# Tuning a minibinder against a Lachnospiraceae nucleotidyltransferase domain

The target is a polymerase beta nucleotidyltransferase domain-containing protein from Lachnospiraceae.

Target sequence: MRTMQLSELQLPERFAKKLRQDMTYLLSYKDIEIKQIILFGSCARGDCKVTSDLDILLITKESIQRQIRGDIASELEEELDQVRTDVVFYSEPIFEQSDSLFIKQVRKDGIIIYNQEGDGGEYHATK

Starting binder sequence: GMSEEEKKKKRKKKFKKKLKIIKEELKQGKITHFEAYAAAKYYARELDLEVDDEEEFEELIKMLQ

Computed backbone of the complex, before any changes:
């Protein structure tokens, strides 16, 4: 899995703007420890369409409470210039051990856009 | 070439295959109900499909009860 800065993502401006807003919100959120944020789906593949959503995977050190997940999901679903963001939650242990159909797809197509451990972890399709 | 109807039928077939795998992963306890729903929603969008027309999706939703 590639790691890219937000400025390196060649997204249409309205998607880039929404994603910057999301990242500001997530990285300022207290009471959770975010390990990684992964962009996946059509926008990670460079295939954003007018009606596309942003898709992100939020990886935290530990599972987070349902109410916190709901708060975050509701905030990210707020539209900015008709762009909304769908979030999927994983704890780091579950994400690293998972070989589900969905996680295999995220590992193949996803882009790490935040990693707590510097310029951080690399997840490759071959590993 | 292939008609739009044939292309949609192929996408529906792919979606049904994804749903069967997701349903099996849920039954095995490999994924949670929340993860199964998120995966199904993602693959429907990937294949440009509406989920309400698929029997396997309704079966998955019943399992989430």
């Amino acid at each position: 899995m590639r790691t890219m800065q937000l400025s390196e993502l060649q997204l249409p401006e309205r998607f880039a703007k929404k994603l910057r807003q999301d990242m500001t919100y997530l990285l300022s959120y207290k009471d959770i420890e975010i390990k990684q944020i992964i962009l996946f789906g059509s926008c990670a593949r460079g295939d954003c369409k007018v009606t596309s959503d942003l898709d992100i995977l939020l990886i935290t050190k530990e599972s987070i409470q349902r109410q916190i997940r709901g708060d975050i999901a509701s905030e990210l679903e707020e539209e900015l210039d008709q762009v909304r963001t769908d979030v999927v939650f994983y704890s780091e242990p579950i994400f690293e051990q998972s070989d589900s159909l969905f996680i295999k797809q995220v590992r193949k197509d996803g882009i790490i856009i935040y990693n707590q451990e510097g310029d951080g972890g690399e997840y490759h399709a071959t590993k | 070439g292939m008609s739009e109807e044939e292309k949609k039928k192929k996408r529906k077939k792919k979606f049904k295959k994804k749903l069967k795998i997701i349903k099996e992963e849920l039954k095995q306890g490999k994924i949670t109900h929340f993860e199964a729903y998120a995966a199904a929603k993602y693959y429907a969008r990937e294949l440009d499909l509406e989920v309400d027309d698929e029997e396997e999706f309704e079966e998955l939703i019943k399992m989430l009860q």

Every structure here is a prediction, and every statement about binding is inferred from those models rather than measured.

## 1. Lys18→Thr + Ile31→Met + Lys41→Phe + Glu46→Trp

Predicted binding is sharply reduced, and the variant has no reliable docking position. In the parent, here the starting binder, Lys18 rests against target Leu101 and Ile31 grazes target Ser100. On helix 2, Lys41 pairs with target Asp86 and Glu46 with target Arg45. Aromatic rings cannot form those salt bridges, a plausible cost, though the substitutions cannot be judged separately.

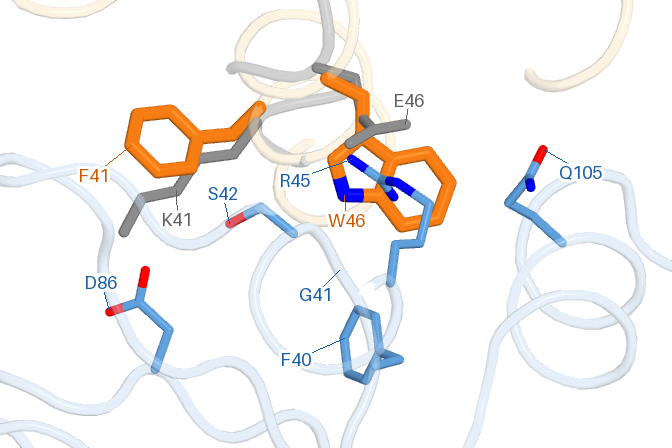
Glu46→Trp and Lys41→Phe overlaid on the parent's pose near target Arg45 and Asp86, with old side chains gray, new ones orange and target residues blue. Each close-up shows one of several predicted models, with close polar atoms joined by dashes; the text counts only contacts that most of the models share.

## 2. Lys30→Thr + Glu35→Lys + Ala38→Ser + Arg45→Asn

The modelled interaction gets much weaker, leaving the binder's placement uncertain. The parent's Arg45, on helix 2, bridges an acidic cluster of target Asp53, Asp55 and Asp86, which a short, neutral asparagine would serve poorly. The variant also removes the binder charge facing target Asp99, reverses the one beside target Tyr90, and brings a hydroxyl to target Val88. Any of these could contribute.

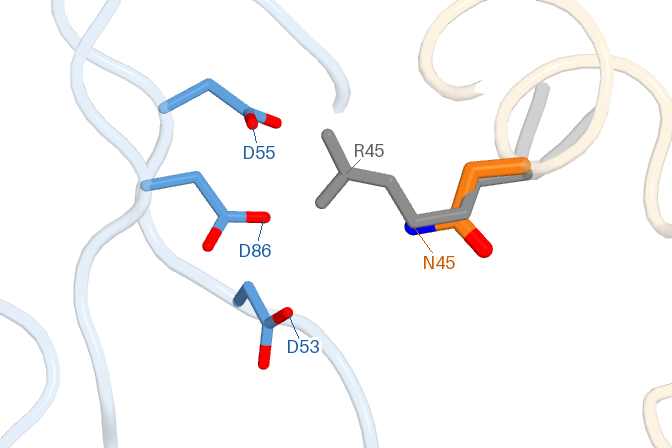
Arg45→Asn overlaid on the parent's pose, with target Asp53, Asp55 and Asp86.

## 3. Glu25→Gln + Phe34→Leu + Ala39→Gly + Arg45→Phe

Predicted binding falls steeply, and no dependable complex emerges. Phenylalanine offers the target's aspartates no countercharge, while glycine deletes the methyl group that binder Ala39 sets against target Phe102. The parent's Glu25 hydrogen-bonds to the backbone of target Leu101, and its Phe34 has no lasting contact. The lost positive charge is one suspect among several.

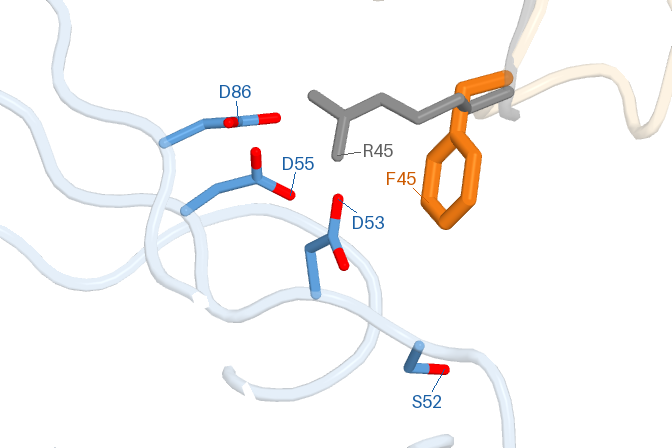
Arg45→Phe overlaid on the parent's pose, with target Ser52, Asp53, Asp55 and Asp86.

## 4. Tyr42→Phe

The modelled interaction gets stronger, and this variant becomes the parent. Binder Tyr42, on helix 2, lies against target Phe40, Gly41 and Phe102 and hydrogen-bonds to target Arg45. Phenylalanine gives up that bond, keeps the packing and also contacts target Asp55. The ring appears to be what matters, and it may settle better without a hydroxyl to accommodate.

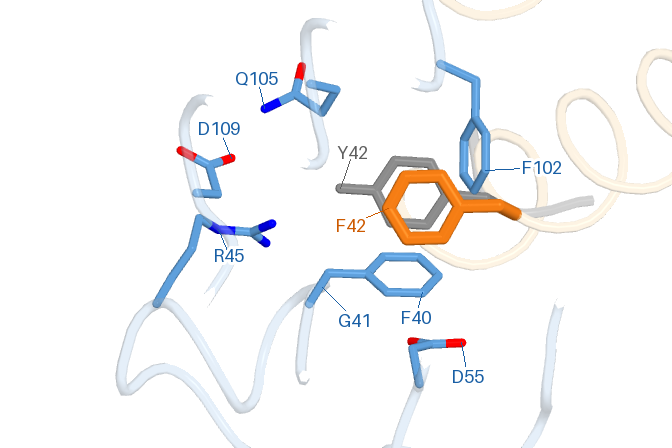
Tyr42→Phe among target Phe40, Gly41, Arg45, Asp55 and Phe102.

## 5. Lys30→Met + Ile31→Met + Glu35→Gln + Glu46→Gln

Predicted binding is greatly reduced, with no well-defined pose. The parent's Lys30, in the loop after helix 1, pairs with target Asp99, and its Glu46 pairs with target Arg45. Methionine and glutamine keep roughly the reach but lose the charges, which may explain the drop. The binder's changes beside target Ser100 and Tyr90 cannot be excluded.

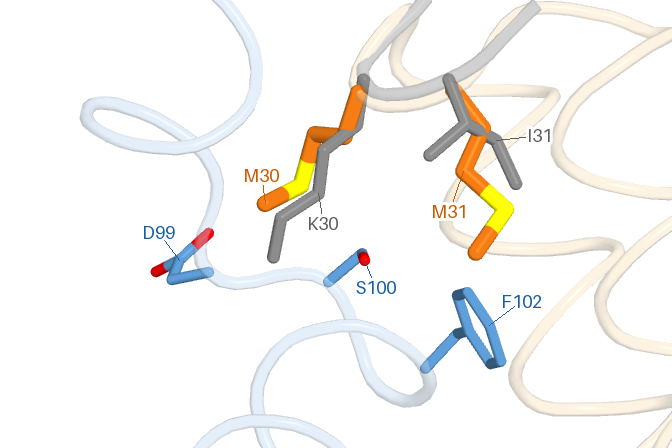
Lys30→Met and Ile31→Met overlaid on the parent's pose, with target Asp99, Ser100 and Phe102.

## 6. Ile21→Met

This substitution makes the modelled interaction far weaker. On binder helix 1, methionine still touches target Leu101 as isoleucine does, but neighbouring Lys18 loses its contact with that leucine. A hydrogen bond from binder Glu35 to target Tyr90 reappears. Branched isoleucine may support the packing better than flexible methionine, although the contacts hardly account for so large a loss.

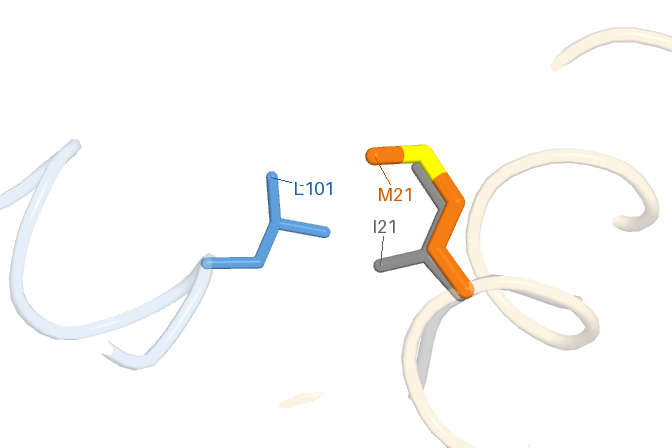
Ile21→Met beside target Leu101.

## 7. Glu25→Arg

Predicted binding drops sharply, and the binder no longer docks convincingly. In the parent, Glu25 on helix 1 lies against target Ser100 and hydrogen-bonds to the backbone of target Leu101. A carboxylate suits an exposed backbone NH, whereas arginine's longer side chain is a donor. Losing that acceptor is the likely problem.

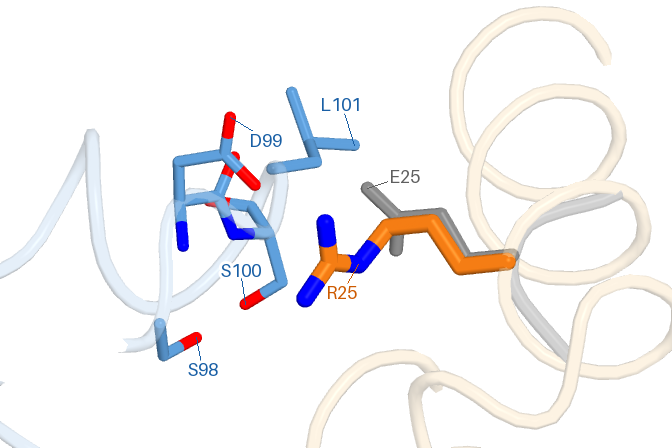
Glu25→Arg overlaid on the parent's pose, beside target Ser98, Asp99, Ser100 and Leu101.

## 8. Lys18→Phe + Lys30→Phe + Phe42→Ile + Glu46→Trp

The modelled interaction weakens greatly, and the pose becomes unreliable. The binder loses the charges that pair with target Asp99 and Arg45, gains a ring near target Leu101, and trades its flat Phe42 for a branched side chain. Added hydrophobic bulk seems a poor substitute for matched shape and charge, though no single culprit emerges.

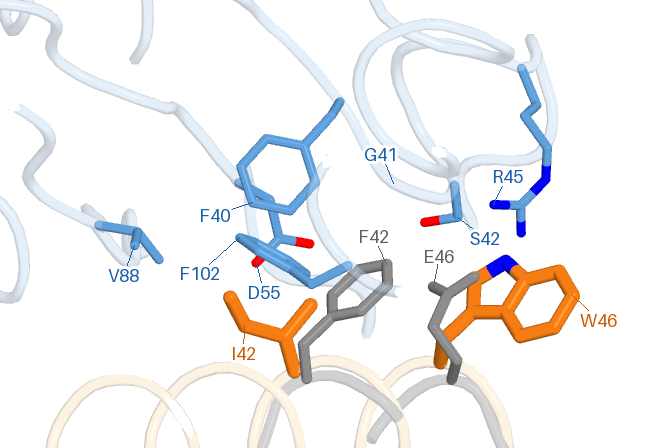
Phe42→Ile and Glu46→Trp overlaid on the parent's pose, near target Phe40, Arg45, Asp55 and Phe102.

## 9. Glu25→Thr + Ala39→Met + Phe42→Leu + Arg45→Tyr

Here predicted binding is heavily reduced, with no trustworthy placement. Threonine may fall short of the target Leu101 backbone, methionine may crowd target Phe102, and leucine lacks the ring that covers target Phe40. Tyrosine leaves the target's acidic cluster without its positive partner. These possible costs cannot be disentangled.

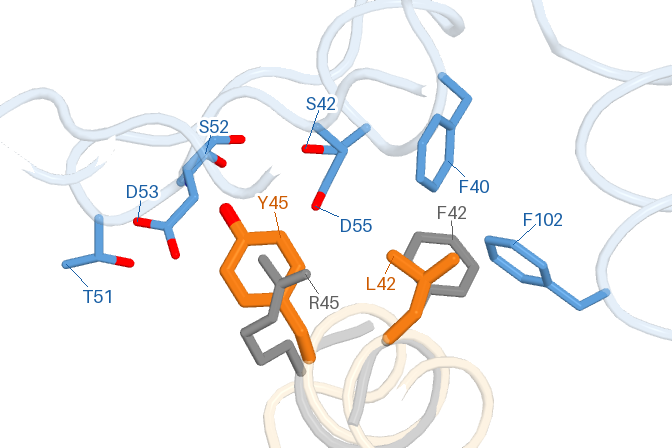
Phe42→Leu and Arg45→Tyr overlaid on the parent's pose, near target Phe40, Asp53, Asp55 and Phe102.

## 10. Lys7→Arg

Predicted binding is essentially unchanged, so the parent stays. Neither side chain at this early position in binder helix 1 makes steady contact with the target, and the charge is conserved.

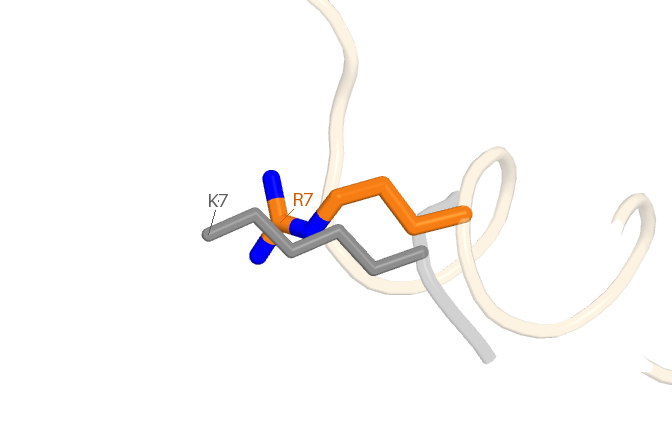
Lys7→Arg, with no target residue close enough to draw.

## 11. Phe34→Glu

Predicted binding is improved, and the substitution is carried forward. The parent's Phe34, on helix 2, has no persistent partner on the target, but glutamate forms a salt bridge with target Arg69. Binder Lys30 also comes to rest against target Ser100. The gain probably comes from turning an idle hydrophobic group into a complementary charge.

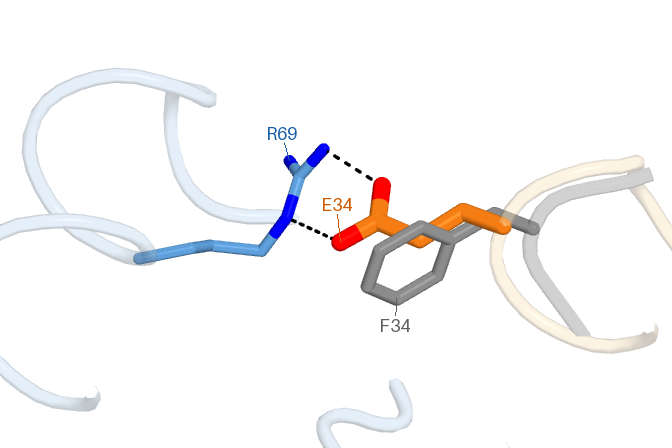
Phe34→Glu beside target Arg69.

## 12. Glu35→His

The modelled interaction holds about level, and the parent is retained. Like glutamate, histidine on binder helix 2 packs against target Tyr90, and it adds a hydrogen bond to the backbone of target Phe89. Binder Lys41 regains its salt bridge with target Asp86, while binder Lys30 slips off target Ser100. The new contacts bring no clear net benefit.

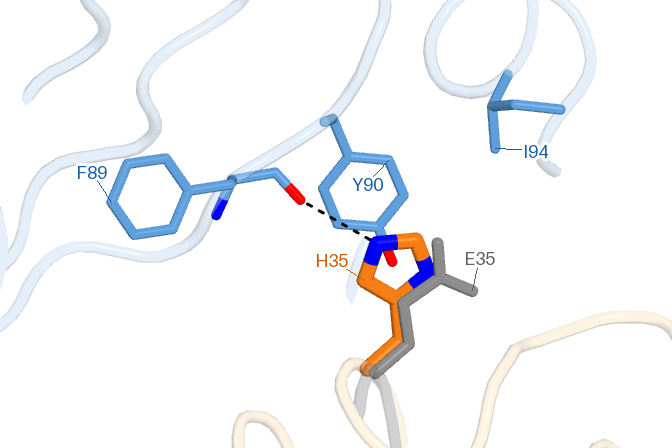
Glu35→His with target Phe89, Tyr90 and Ile94.

## 13. Ile22→Met + Ile31→Val + Ala39→Val + Arg45→Lys

Predicted binding is much reduced. Binder Lys45 keeps the salt bridges to the acidic cluster and Val31 still brushes target Ser100, but Met22 loses a marginal contact with target Leu101, and Lys30 leaves target Ser100. Binder Tyr43 stops packing against target Leu101, and its backbone hydrogen bond moves from that residue to target Phe102. The larger Val39, also against target Phe102, might force this shift, but it is not tested alone.

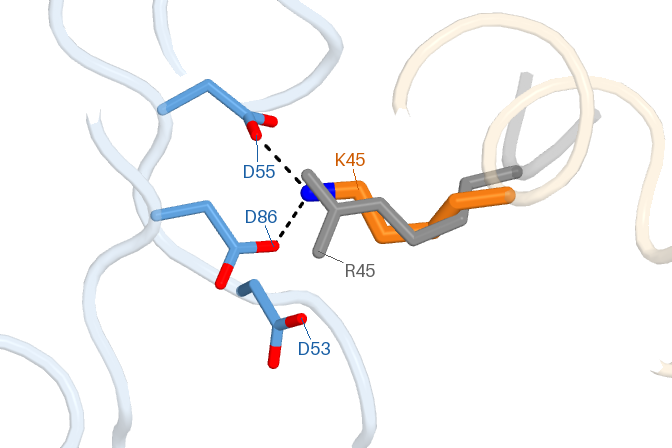
Arg45→Lys facing target Asp53, Asp55 and Asp86.

## 14. Glu24→Gln + Glu35→His + Ala44→Gly + Met63→Glu

The modelled interaction strengthens, and the new parent carries all four substitutions. Only binder His35 engages the target, again through Tyr90 and the Phe89 backbone, while binder Lys30 loses its contact with target Ser100. Histidine alone is neutral in variant 12, so the changes away from the interface presumably contribute, alone or together with it. The contacts do not show how.

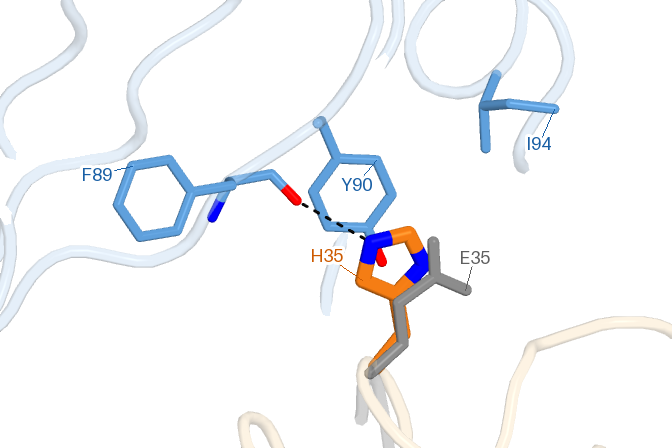
Glu35→His beside target Phe89, Tyr90 and Ile94.

## 15. Leu26→Tyr

Predicted binding is reduced, and the parent stands. Position 26, on binder helix 1, has no steady target contact with either residue, yet binder Tyr43 loses its packing against target Phe102. The bulkier ring may act indirectly by altering how the binder's helices sit together.

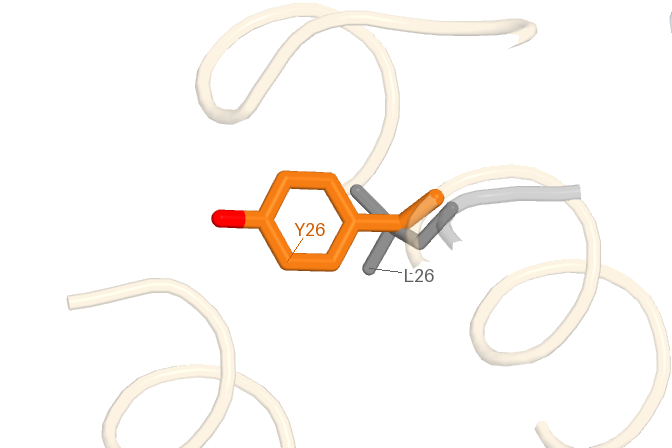
Leu26→Tyr, with no target residue near enough to appear.

## 16. Glu25→Asp + Glu34→Val + Ala39→Asp + Glu54→Asn

The modelled interaction gets far weaker, and docking is uncertain. Binder Asp25 keeps the charge but has less reach toward the target Leu101 backbone. Val34 cannot pair with target Arg69, and Asp39 would put a charge against hydrophobic target Phe102. Each is a plausible liability, whereas the parent's Glu54, on helix 3, has no lasting target contact to lose.

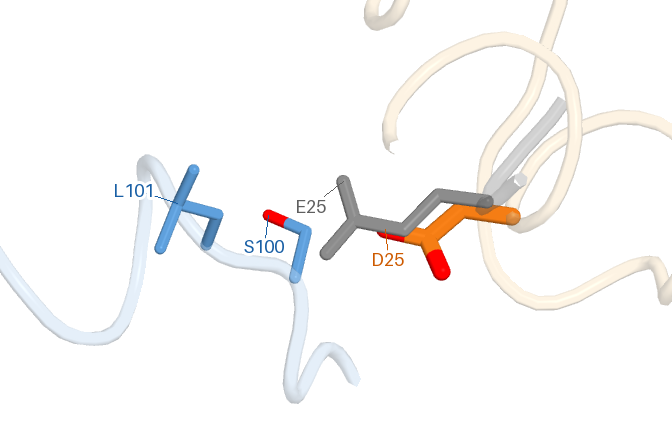
Glu25→Asp overlaid on the parent's pose, beside target Ser100 and Leu101.

## 17. Phe42→Lys

Predicted binding suffers a large loss. The binder's lysine still touches target Phe40 and Phe102 and forms a salt bridge with target Asp55, but it loses contact with target Gly41. Meanwhile binder Arg45 loses its own bridge to that aspartate, and binder Tyr43 switches its backbone hydrogen bond from target Leu101 to Phe102. The new charge thus seems to displace an existing pairing while sacrificing aromatic packing.

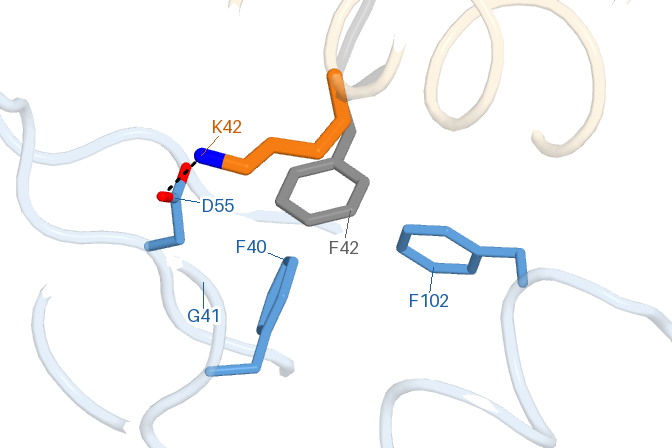
Phe42→Lys among target Phe40, Gly41, Asp55 and Phe102.

## 18. Arg45→Lys

Predicted binding is about the same, and arginine stays. In this parent, binder Arg45 bridges target Asp55 and Asp86 and packs against the latter. Lysine loses that packing but keeps the bridges and reaches target Asp53 too. Either positive side chain appears adequate, suggesting that the loss in variant 13 depends on its other substitutions.

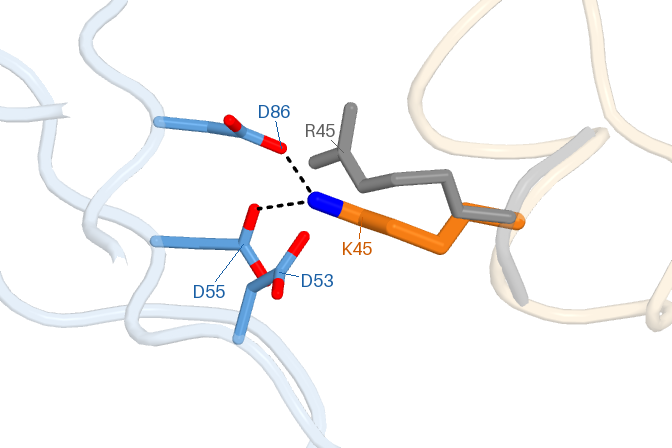
Arg45→Lys with target Asp53, Asp55 and Asp86.

## 19. Lys10→Leu

The modelled interaction shows no real change, and the substitution is not kept. Neither residue at this position on binder helix 1 engages the target steadily, which probably explains why the lost charge matters little.

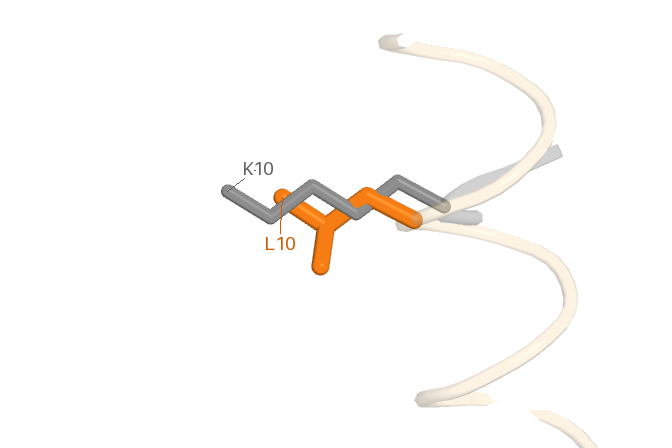
Lys10→Leu, with no target residue within drawing range.

## The final design and what the target favors

The best design is variant 14, carrying Glu24→Gln + Phe34→Glu + Glu35→His + Tyr42→Phe + Ala44→Gly + Met63→Glu. Its interface is confidently modelled, and its predicted binding is far stronger than the starting binder's.

Final binder sequence: GMSEEEKKKKRKKKFKKKLKIIKQELKQGKITHEHAYAAAKFYGRELDLEVDDEEEFEELIKELQ

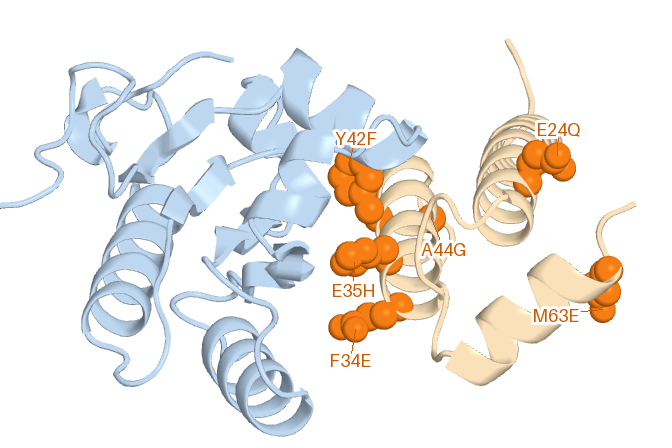
The final complex, with the target pale blue, the binder pale orange and side chains that differ from the start as orange spheres.

The predictions favor a hydrophobic centre on binder helix 2, with phenylalanine at 42 against target Phe40, Gly41 and Phe102. Binder Ala38 and Ala39 fit against target Val88 and Phe102, although their small size is never tested in isolation. Target Leu101 is enclosed by binder Lys18, Ile21 and Tyr43, with its backbone hydrogen-bonded by binder Glu25 and Tyr43.

Around this centre, the models favor complementary charges: arginine or lysine at binder position 45 for the acidic cluster, and glutamate at 34 for target Arg69. Binder Lys30 and Glu46 pair with target Asp99 and Arg45, though both are changed only in combinations, and Glu46 also lies near the like charge of target Asp55. Binder position 35 accepts histidine or glutamate against target Tyr90.

The predictions argue against lysine at binder position 42, arginine at 25, methionine at 21 and tyrosine at 26. Every variant that removes the positive charge at 45 also fares badly, always alongside other changes. An added salt bridge looks most useful where it recruits a free target charge and leaves the central packing intact.